Target: DUF1638 domain-containing protein, from Bacteria

Target sequence: MEEKAVLVVCESIAPEIEKLAPEHLDVRVLEFGLHNHPDKLNERLRGCLAEIEEDGSYEVALLGYGLCSEGIVGLKPQRVKLVIPRTDDCIALFLGSRERYLEESRREPGTFYLTKGWIEHGETPLAVYNREVPWVKKYPPEKAHWLAREVMRNYRRVALIDTGAYDLTAYEEYARKTAETFNMKYEVIPGSLNLLEKLLAGHWDGNFLVIEPGQEVKREMFY

Starting minibinder sequence: MKEEIKEMLLSIVEDDEEFYENYESILDMILDDDDIKFESPEEQINDLLHVFKLRFSISNKSDEEFNELLRELKDEVEKMRRRR

This is the structural model for those sequences.
Amino acid sequence: MEEKAVLVVCESIAPEIEKLAPEHLDVRVLEFGLHNHPDKLNERLRGCLAEIEEDGSYEVALLGYGLCSEGIVGLKPQRVKLVIPRTDDCIALFLGSRERYLEESRREPGTFYLTKGWIEHGETPLAVYNREVPWVKKYPPEKAHWLAREVMRNYRRVALIDTGAYDLTAYEEYARKTAETFNMKYEVIPGSLNLLEKLLAGHWDGNFLVIEPGQEVKREMFY
Amino acid sequence: MKEEIKEMLLSIVEDDEEFYENYESILDMILDDDDIKFESPEEQINDLLHVFKLRFSISNKSDEEFNELLRELKDEVEKMRRRR
């Protein structure tokens, strides 16, 4: 890519970015969990975009985010081109396309997806079950077990996504233990780095939104 | 059951059929279970909302709307704790 770019991503995809990002690409990582708080995600992204444009050295801002419950709607660059994958959330980024995500969801709607980033930084059901999340520690073990099982009640499969970015071995054991603990089916499903590779390489086909300076991101652009 | 708390939580749930089937057990565990020692009504409400986010699809609210809901929930939980 000839244009000077900066990438803004969620901590959940940091392992994949570490594999793919060229050494000189500036990367800004936002904390895990913002996708559960769309207004906070929007505020943080607006702040990042403002800082990027104030710096003045970048021509392009790349987002490793999809629509994310509309957390990205309303962003409006003033000086940079803003590039966004046309996906609903980060699961599609790990799977390589929105179509692949919809196919997996239709095949098993009750899927709890896992990746390295989610296992290491997320509040997983197994972490709740084992009282490893700070707010759960006040609960007796049997209450924590009940709570974790209630959260997982409508799930039928734990799917570990193999994006190819890292050695999966340590995370397979965690994912299998999750499935065993909650009496669910365990699968490793193939992921893909393809969307992320295209994003970083500047190969922005119809799977991306390219927002020119002065244009505002709108929900309708993702459909 | 605490109907006012139920109605407030229902206002943020995107799929209310699932809410009606299972909300009472979650409310009872967090609001009525004295095996769990909460240091404040605010902590109790934060746990309740956290569990709801994990268990139910909830609608997005502006920060202002969400803060108002938190204040109303805190008031109701304080009323319940005084009755004990």

All structures and binding effects described here were computed rather than measured.

## Trial 1

D47R, K61D and D63E were predicted to weaken binding greatly relative to the parent (the best design so far, here the starting sequence). No reliable complex emerged. Binder Asp47, in helix 3, had formed a salt bridge with target Lys138, hydrogen-bonded to Tyr139 and rested against Trp135. Arginine probably turned that attraction into repulsion, whereas the two loop positions had no stable contacts to lose.

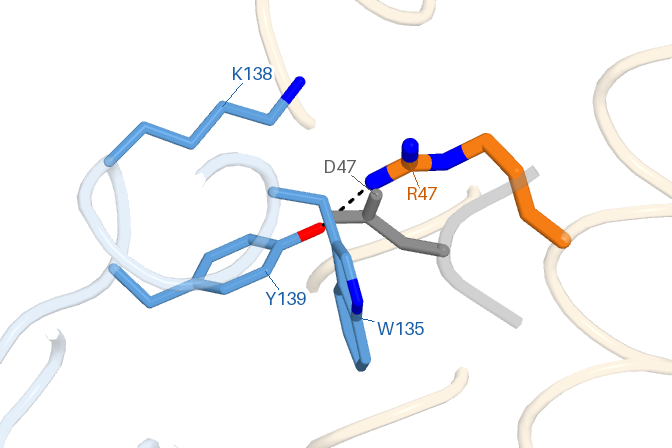
D47R beside target Trp135, Lys138 and Tyr139, with the old side chain gray, the new one orange and target residues blue. Only one of the repeated predictions is pictured each time, with dashes for its possible hydrogen bonds; the description keeps to bonds found in a majority of the models.

## Trial 2

With E18K and E43K, the variant came out far behind in the prediction and could not be placed with confidence. Binder Glu18 had hydrogen-bonded to target Asn154, and binder Glu43 had paired with target Lys138. Bringing a second positive charge to that lysine was a plausible cause.

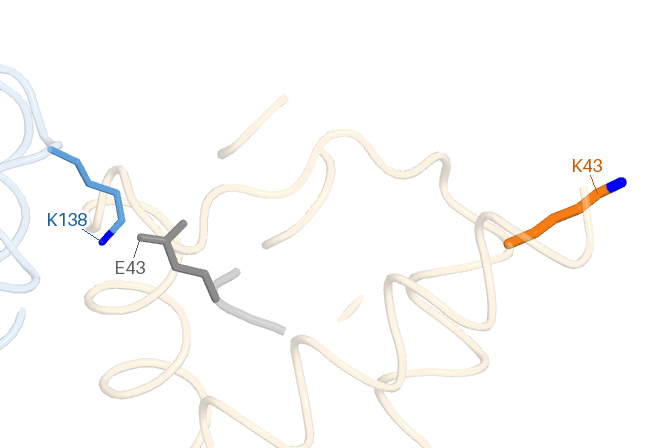
E43K near target Lys138, overlaid on the parent's pose.

## Trial 3

D16Y and E18K left predicted binding essentially unchanged, and the parent was kept. Neither new residue held a contact, and the hydrogen bond to target Asn154 disappeared. The binder shifted, bringing its Ile58 against target Trp118 and its Arg55 backbone within hydrogen-bonding reach of target Tyr155. This tolerance of E18K implicated E43K in the previous trial.

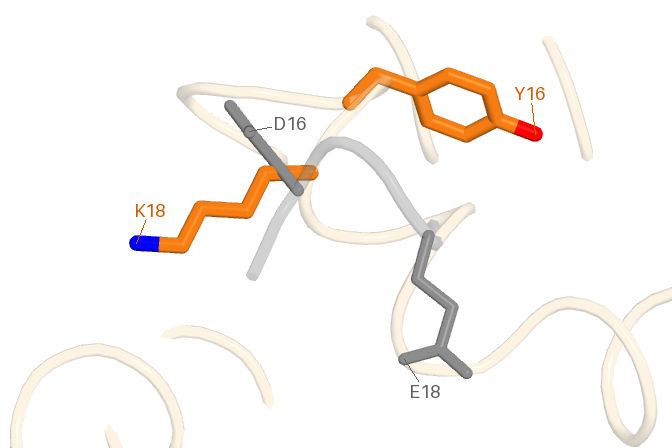
E18K and D16Y, with the old binder overlaid on the new pose and no target residue close enough to show.

## Trial 4

The pairing of D47V and H50Y was far inferior by the score, with no dependable binding mode. Valine could not reproduce the polar bonds of binder Asp47 to target Lys138 and Tyr139. Binder His50, a helical turn away, had hydrogen-bonded to target Glu123 and Trp135, so either substitution could have been responsible.

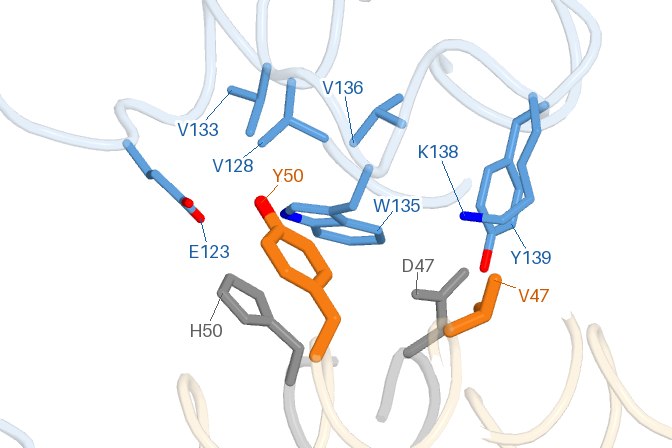
H50Y and D47V near target Glu123, Trp135, Lys138 and Tyr139, overlaid on the parent's pose.

## Trial 5

I30L and F38L were predicted to bind much worse, leaving the binder's placement uncertain. Binder Ile30 had only grazed target Tyr139, but the loop residue Phe38 had lain against target Lys138. Leucine may have been a poor replacement for a flat ring alongside the lysine's hydrocarbon chain.

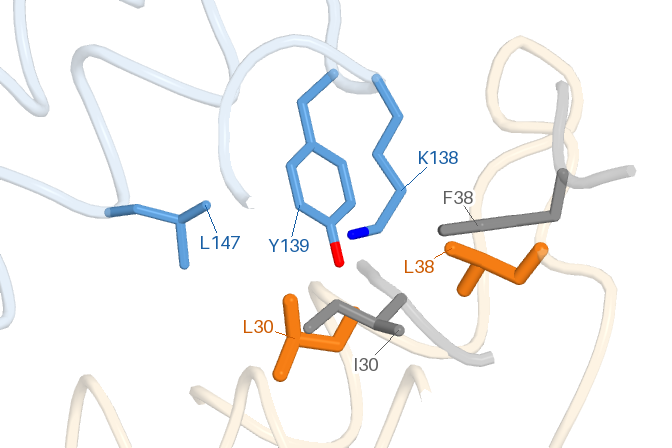
F38L and I30L near target Lys138, Tyr139 and Leu147.

## Trial 6

Combining F38L with N60Q put the variant far behind in the prediction, again without a convincing complex. Binder Asn60 had made no persistent target contact, which strengthened the suspicion that Phe38 mattered.

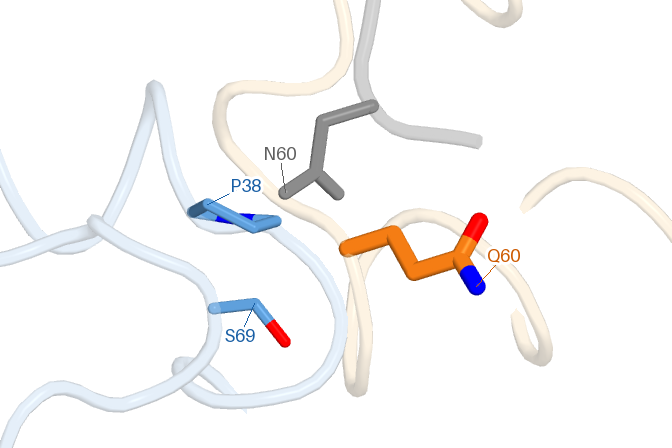
N60Q near target Pro38 and Ser69, overlaid on the parent's pose.

## Trial 7

E43T and D47N sharply weakened predicted binding, and the model settled on no clear arrangement. Both binder acids had formed salt bridges with target Lys138. Their replacements were polar but neutral, suggesting that this site needed negative charge as well as hydrogen-bonding groups.

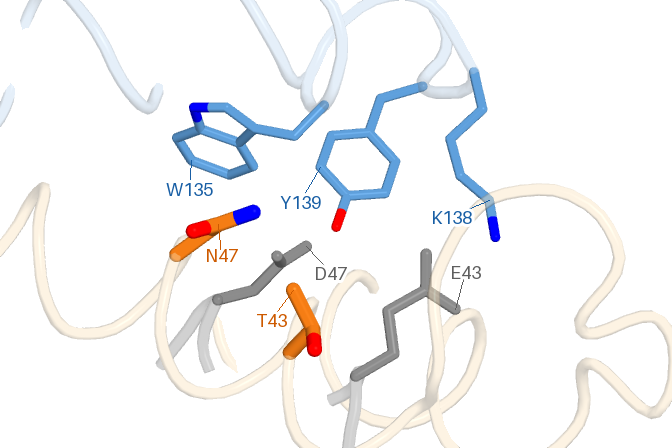
D47N and E43T near target Trp135, Lys138 and Tyr139.

## Trial 8

The variant carrying E18L, M29L and F38N was far inferior by the score and had no trustworthy pose. Binder Met29, in helix 2, had nestled against target Tyr139, Trp146 and Leu147, where a branched leucine might fit less readily. The loss of the Phe38 ring offered another explanation, and the effects could not be separated.

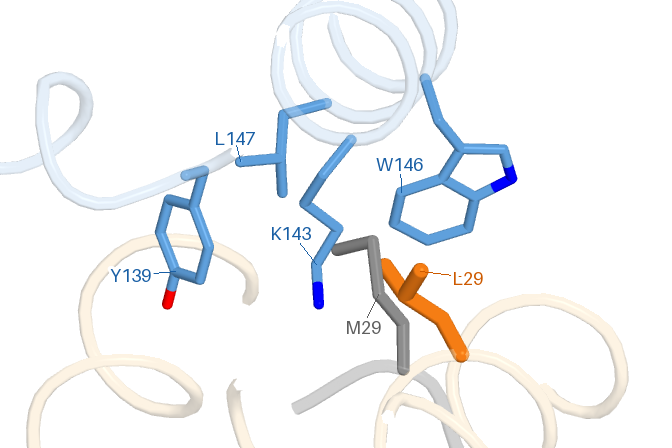
M29L among target Tyr139, Lys143, Trp146 and Leu147.

## Trial 9

H50R and R55K were predicted to strengthen binding, and this variant became the parent. Binder Arg50 stayed against target Trp135 but lacked the histidine's hydrogen bonds. Binder Lys55 kept the hydrogen bond to the backbone of target Glu150 and gained contact with Val151. It gave up the salt bridge to Glu150 but also escaped a close approach to target Arg153, which may have relieved repulsion. Binder Leu54 additionally reached target Pro125.

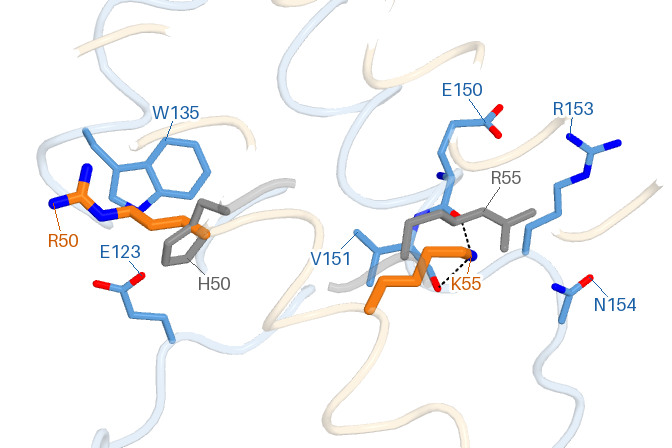
R55K and H50R near target Glu123, Trp135, Glu150, Val151 and Arg153.

## Trial 10

With D33E and L54Y, the design was predicted to bind worse and was set aside. Binder Glu33 preserved the salt bridge to target Lys143. Binder Tyr54 kept contact with target Val151, traded Pro125 for Glu123 and Val128, and hydrogen-bonded to the backbone of Glu123 and Thr124. Despite some gains elsewhere, binder Ile26, Met29 and Glu43 each lost a contact, so the bulkier ring may have unsettled the wider interface.

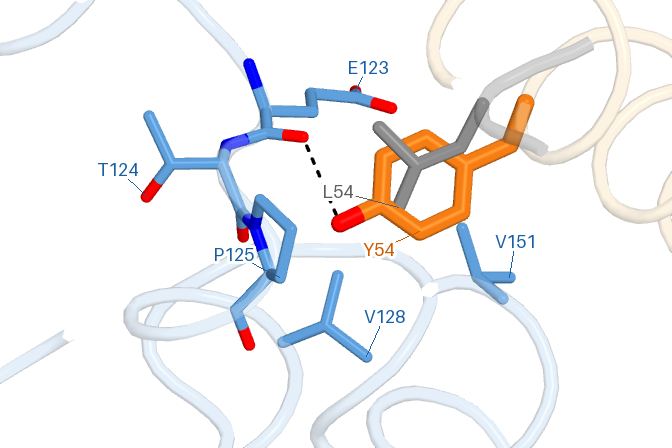
L54Y among target Glu123, Thr124, Pro125, Val128 and Val151.

## Trial 11

I58Q, L70V and K74D came out ahead in the prediction and were carried forward. Binder Ile58 had touched only target Tyr155. Glutamine added contacts with Phe112, Tyr113 and Trp118, and its amide suited the backbone of Tyr113, to which it hydrogen-bonded.

In helix 4, binder Val70 remained marginal, while Asp74 hydrogen-bonded to target His37. The salt bridge from binder Lys74 to target Asp39 passed to binder Arg71. Either region could have supplied the gain.

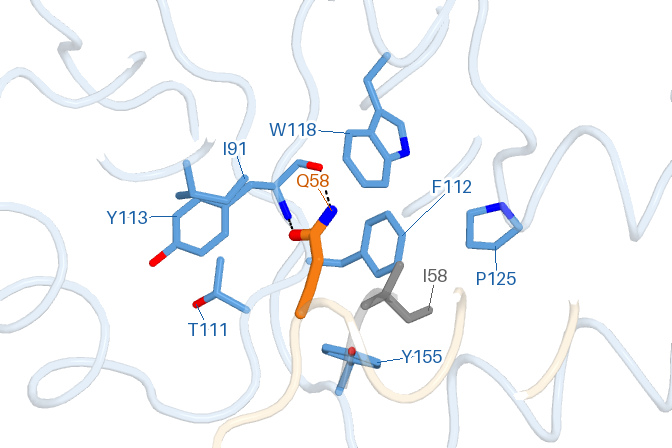
I58Q among target Phe112, Tyr113, Trp118 and Tyr155.

## Trial 12

S25R and K53I were far superior by the score, giving a new parent. Binder Arg25 retained the serine's contact with target Trp146 and added a salt bridge to Glu150, despite the nearby positive charge of Arg153. Binder Ile53 lay against target Asn36, as lysine had, and also His37. Binder Val70 now met His37 too, and Asp74 paired with target Lys40. The new charge pairs and tighter nonpolar packing probably outweighed two contacts lost elsewhere.

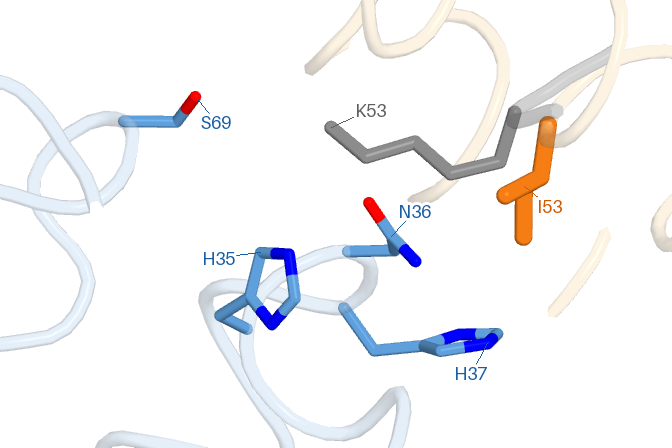
K53I near target His35, Asn36, His37 and Ser69.

## Trial 13

R50Q, N60I and F66L were predicted to weaken binding substantially. Binder Gln50 still touched target Trp135, and Ile60 gained contact with target Tyr101. Binder Leu66 lost a faint contact with target Asn36, and Gln58 parted from target Tyr155. These small changes did not explain so large a decline.

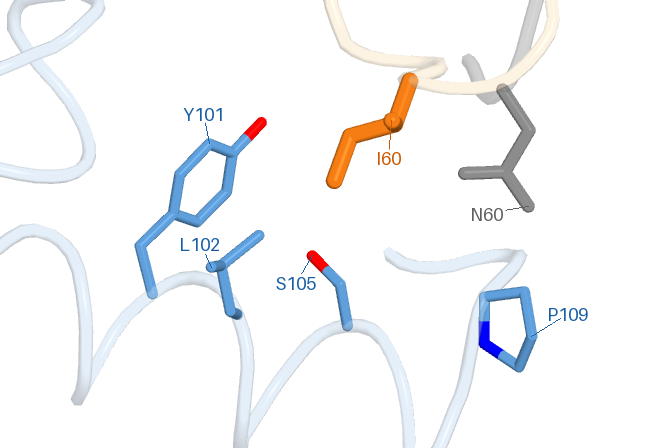
N60I near target Tyr101, Leu102, Ser105 and Pro109.

## Trial 14

For D47N with S59K, the prediction fell far behind the parent's. Binder Asn47 remained against target Trp135 but lost both the Lys138 salt bridge and the Tyr139 hydrogen bond. Binder Lys59 lost the serine's backbone hydrogen bond to target Tyr155. Binder Arg50 gained a salt bridge to target Glu123, but Asp35 and Phe38 lost their contacts with target Lys143 and Lys138. The result again suggested a need for an acid at position 47.

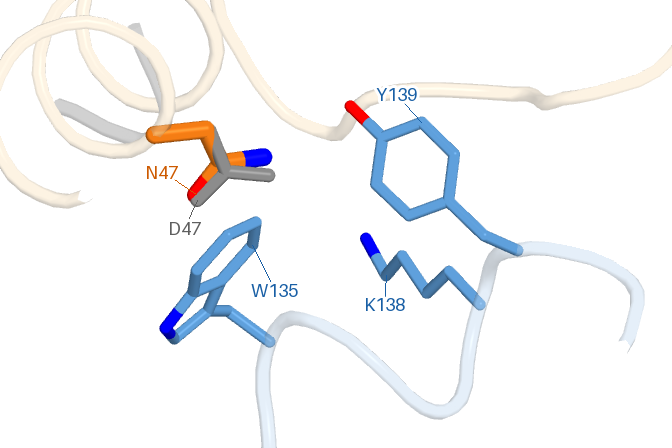
D47N beside target Trp135, Lys138 and Tyr139.

## Trial 15

R50D, F66L and V70I were predicted to bind far worse, and no well-defined complex formed. Aspartate shortened the binder side chain that had covered target Trp135 and may have been repelled by target Glu123. Binder Val70 had contacted target His37. F66L, shared with trial 13, could also have disturbed the binder's own packing.

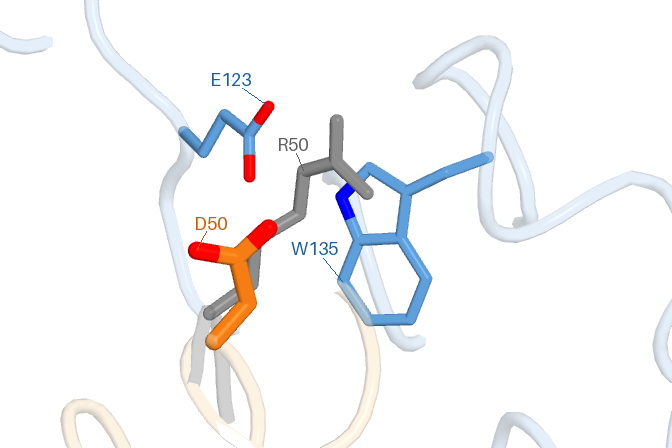
R50D near target Glu123 and Trp135, overlaid on the parent's pose.

## Trial 16

Together, M29A, F66Y and L73A were markedly inferior by the score. Binder Ala29 still touched target Trp146 and made a backbone hydrogen bond to Lys143, but no longer reached Leu147, which binder Val51 also lost. This suggested an underfilled hydrophobic patch. Binder Tyr66 only skimmed the target and Ala73 made no stable contact, although either might have affected the fold.

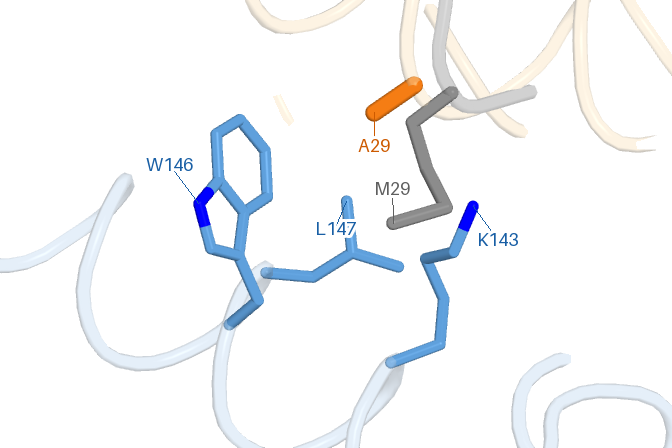
M29A near target Lys143, Trp146 and Leu147.

## Trial 17

M1G, S59D and K61S strengthened predicted binding and were retained. Binder position 1 had no steady contact before or after, and Asp59 lost the backbone hydrogen bond to target Tyr155. In the following loop, Ser61 hydrogen-bonded to target Asp89, which lysine had not engaged, perhaps because a short side chain fitted more closely. Binder Phe19 and Asn22 gained contacts with target Asn154 and Glu150, respectively, while Met29, Leu54 and Gln58 each lost one.

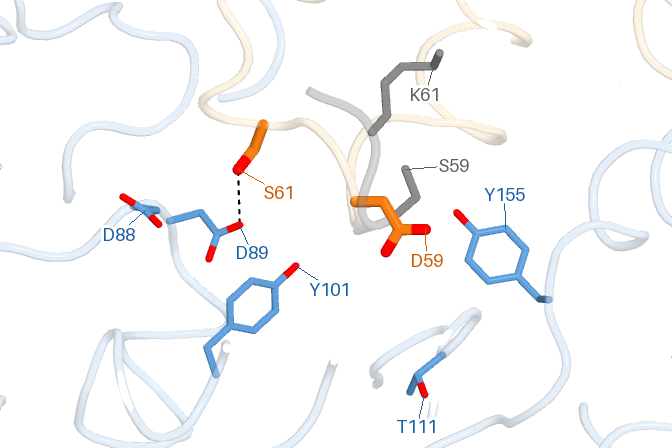
K61S and S59D near target Asp88, Asp89, Thr111 and Tyr155, with the old binder overlaid on the new pose.

## Final design and target preferences

The best design combined the substitutions of trials 9, 11, 12 and 17. It was predicted to bind far better than the starting design, with a confidently modelled interface.

Final sequence: GKEEIKEMLLSIVEDDEEFYENYERILDMILDDDDIKFESPEEQINDLLRVFILKFSQDNSSDEEFNELVRELDDEVEKMRRRR

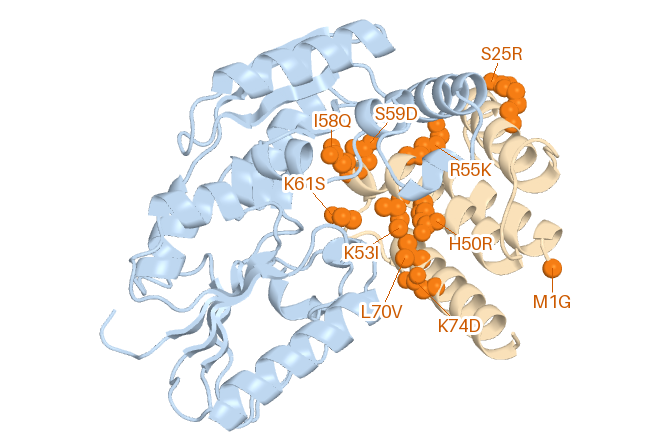
The final complex, with the target pale blue, the binder pale orange and side chains that differ from the start as orange spheres.

Because substitutions were always tested in groups, preferences at single positions remain inferences. The predictions favored binder acids at 43 and 47 and phenylalanine at 38 around target Lys138, with an acid at 33 facing Lys143. They favored nonpolar binder residues (Ile26, Met29, Val51 and Leu54) along the target surface formed by Trp135, Trp146, Leu147 and Val151, with Arg50 against Trp135.

Around this core, the predictions favored binder Arg25 and Lys55 near target Glu150, and Gln58 bonding to the backbone of target Tyr113. They also favored binder Ile53 and Asp74 at target His37, and a small polar residue at 61 beside target Asp89.

Changes to avoid, on the same predictions, were removing or reversing the negative charge near target Lys138, replacing binder Phe38 or Met29, and enlarging Leu54. Replacing binder Phe66 also warranted caution, despite its scant contact with the target.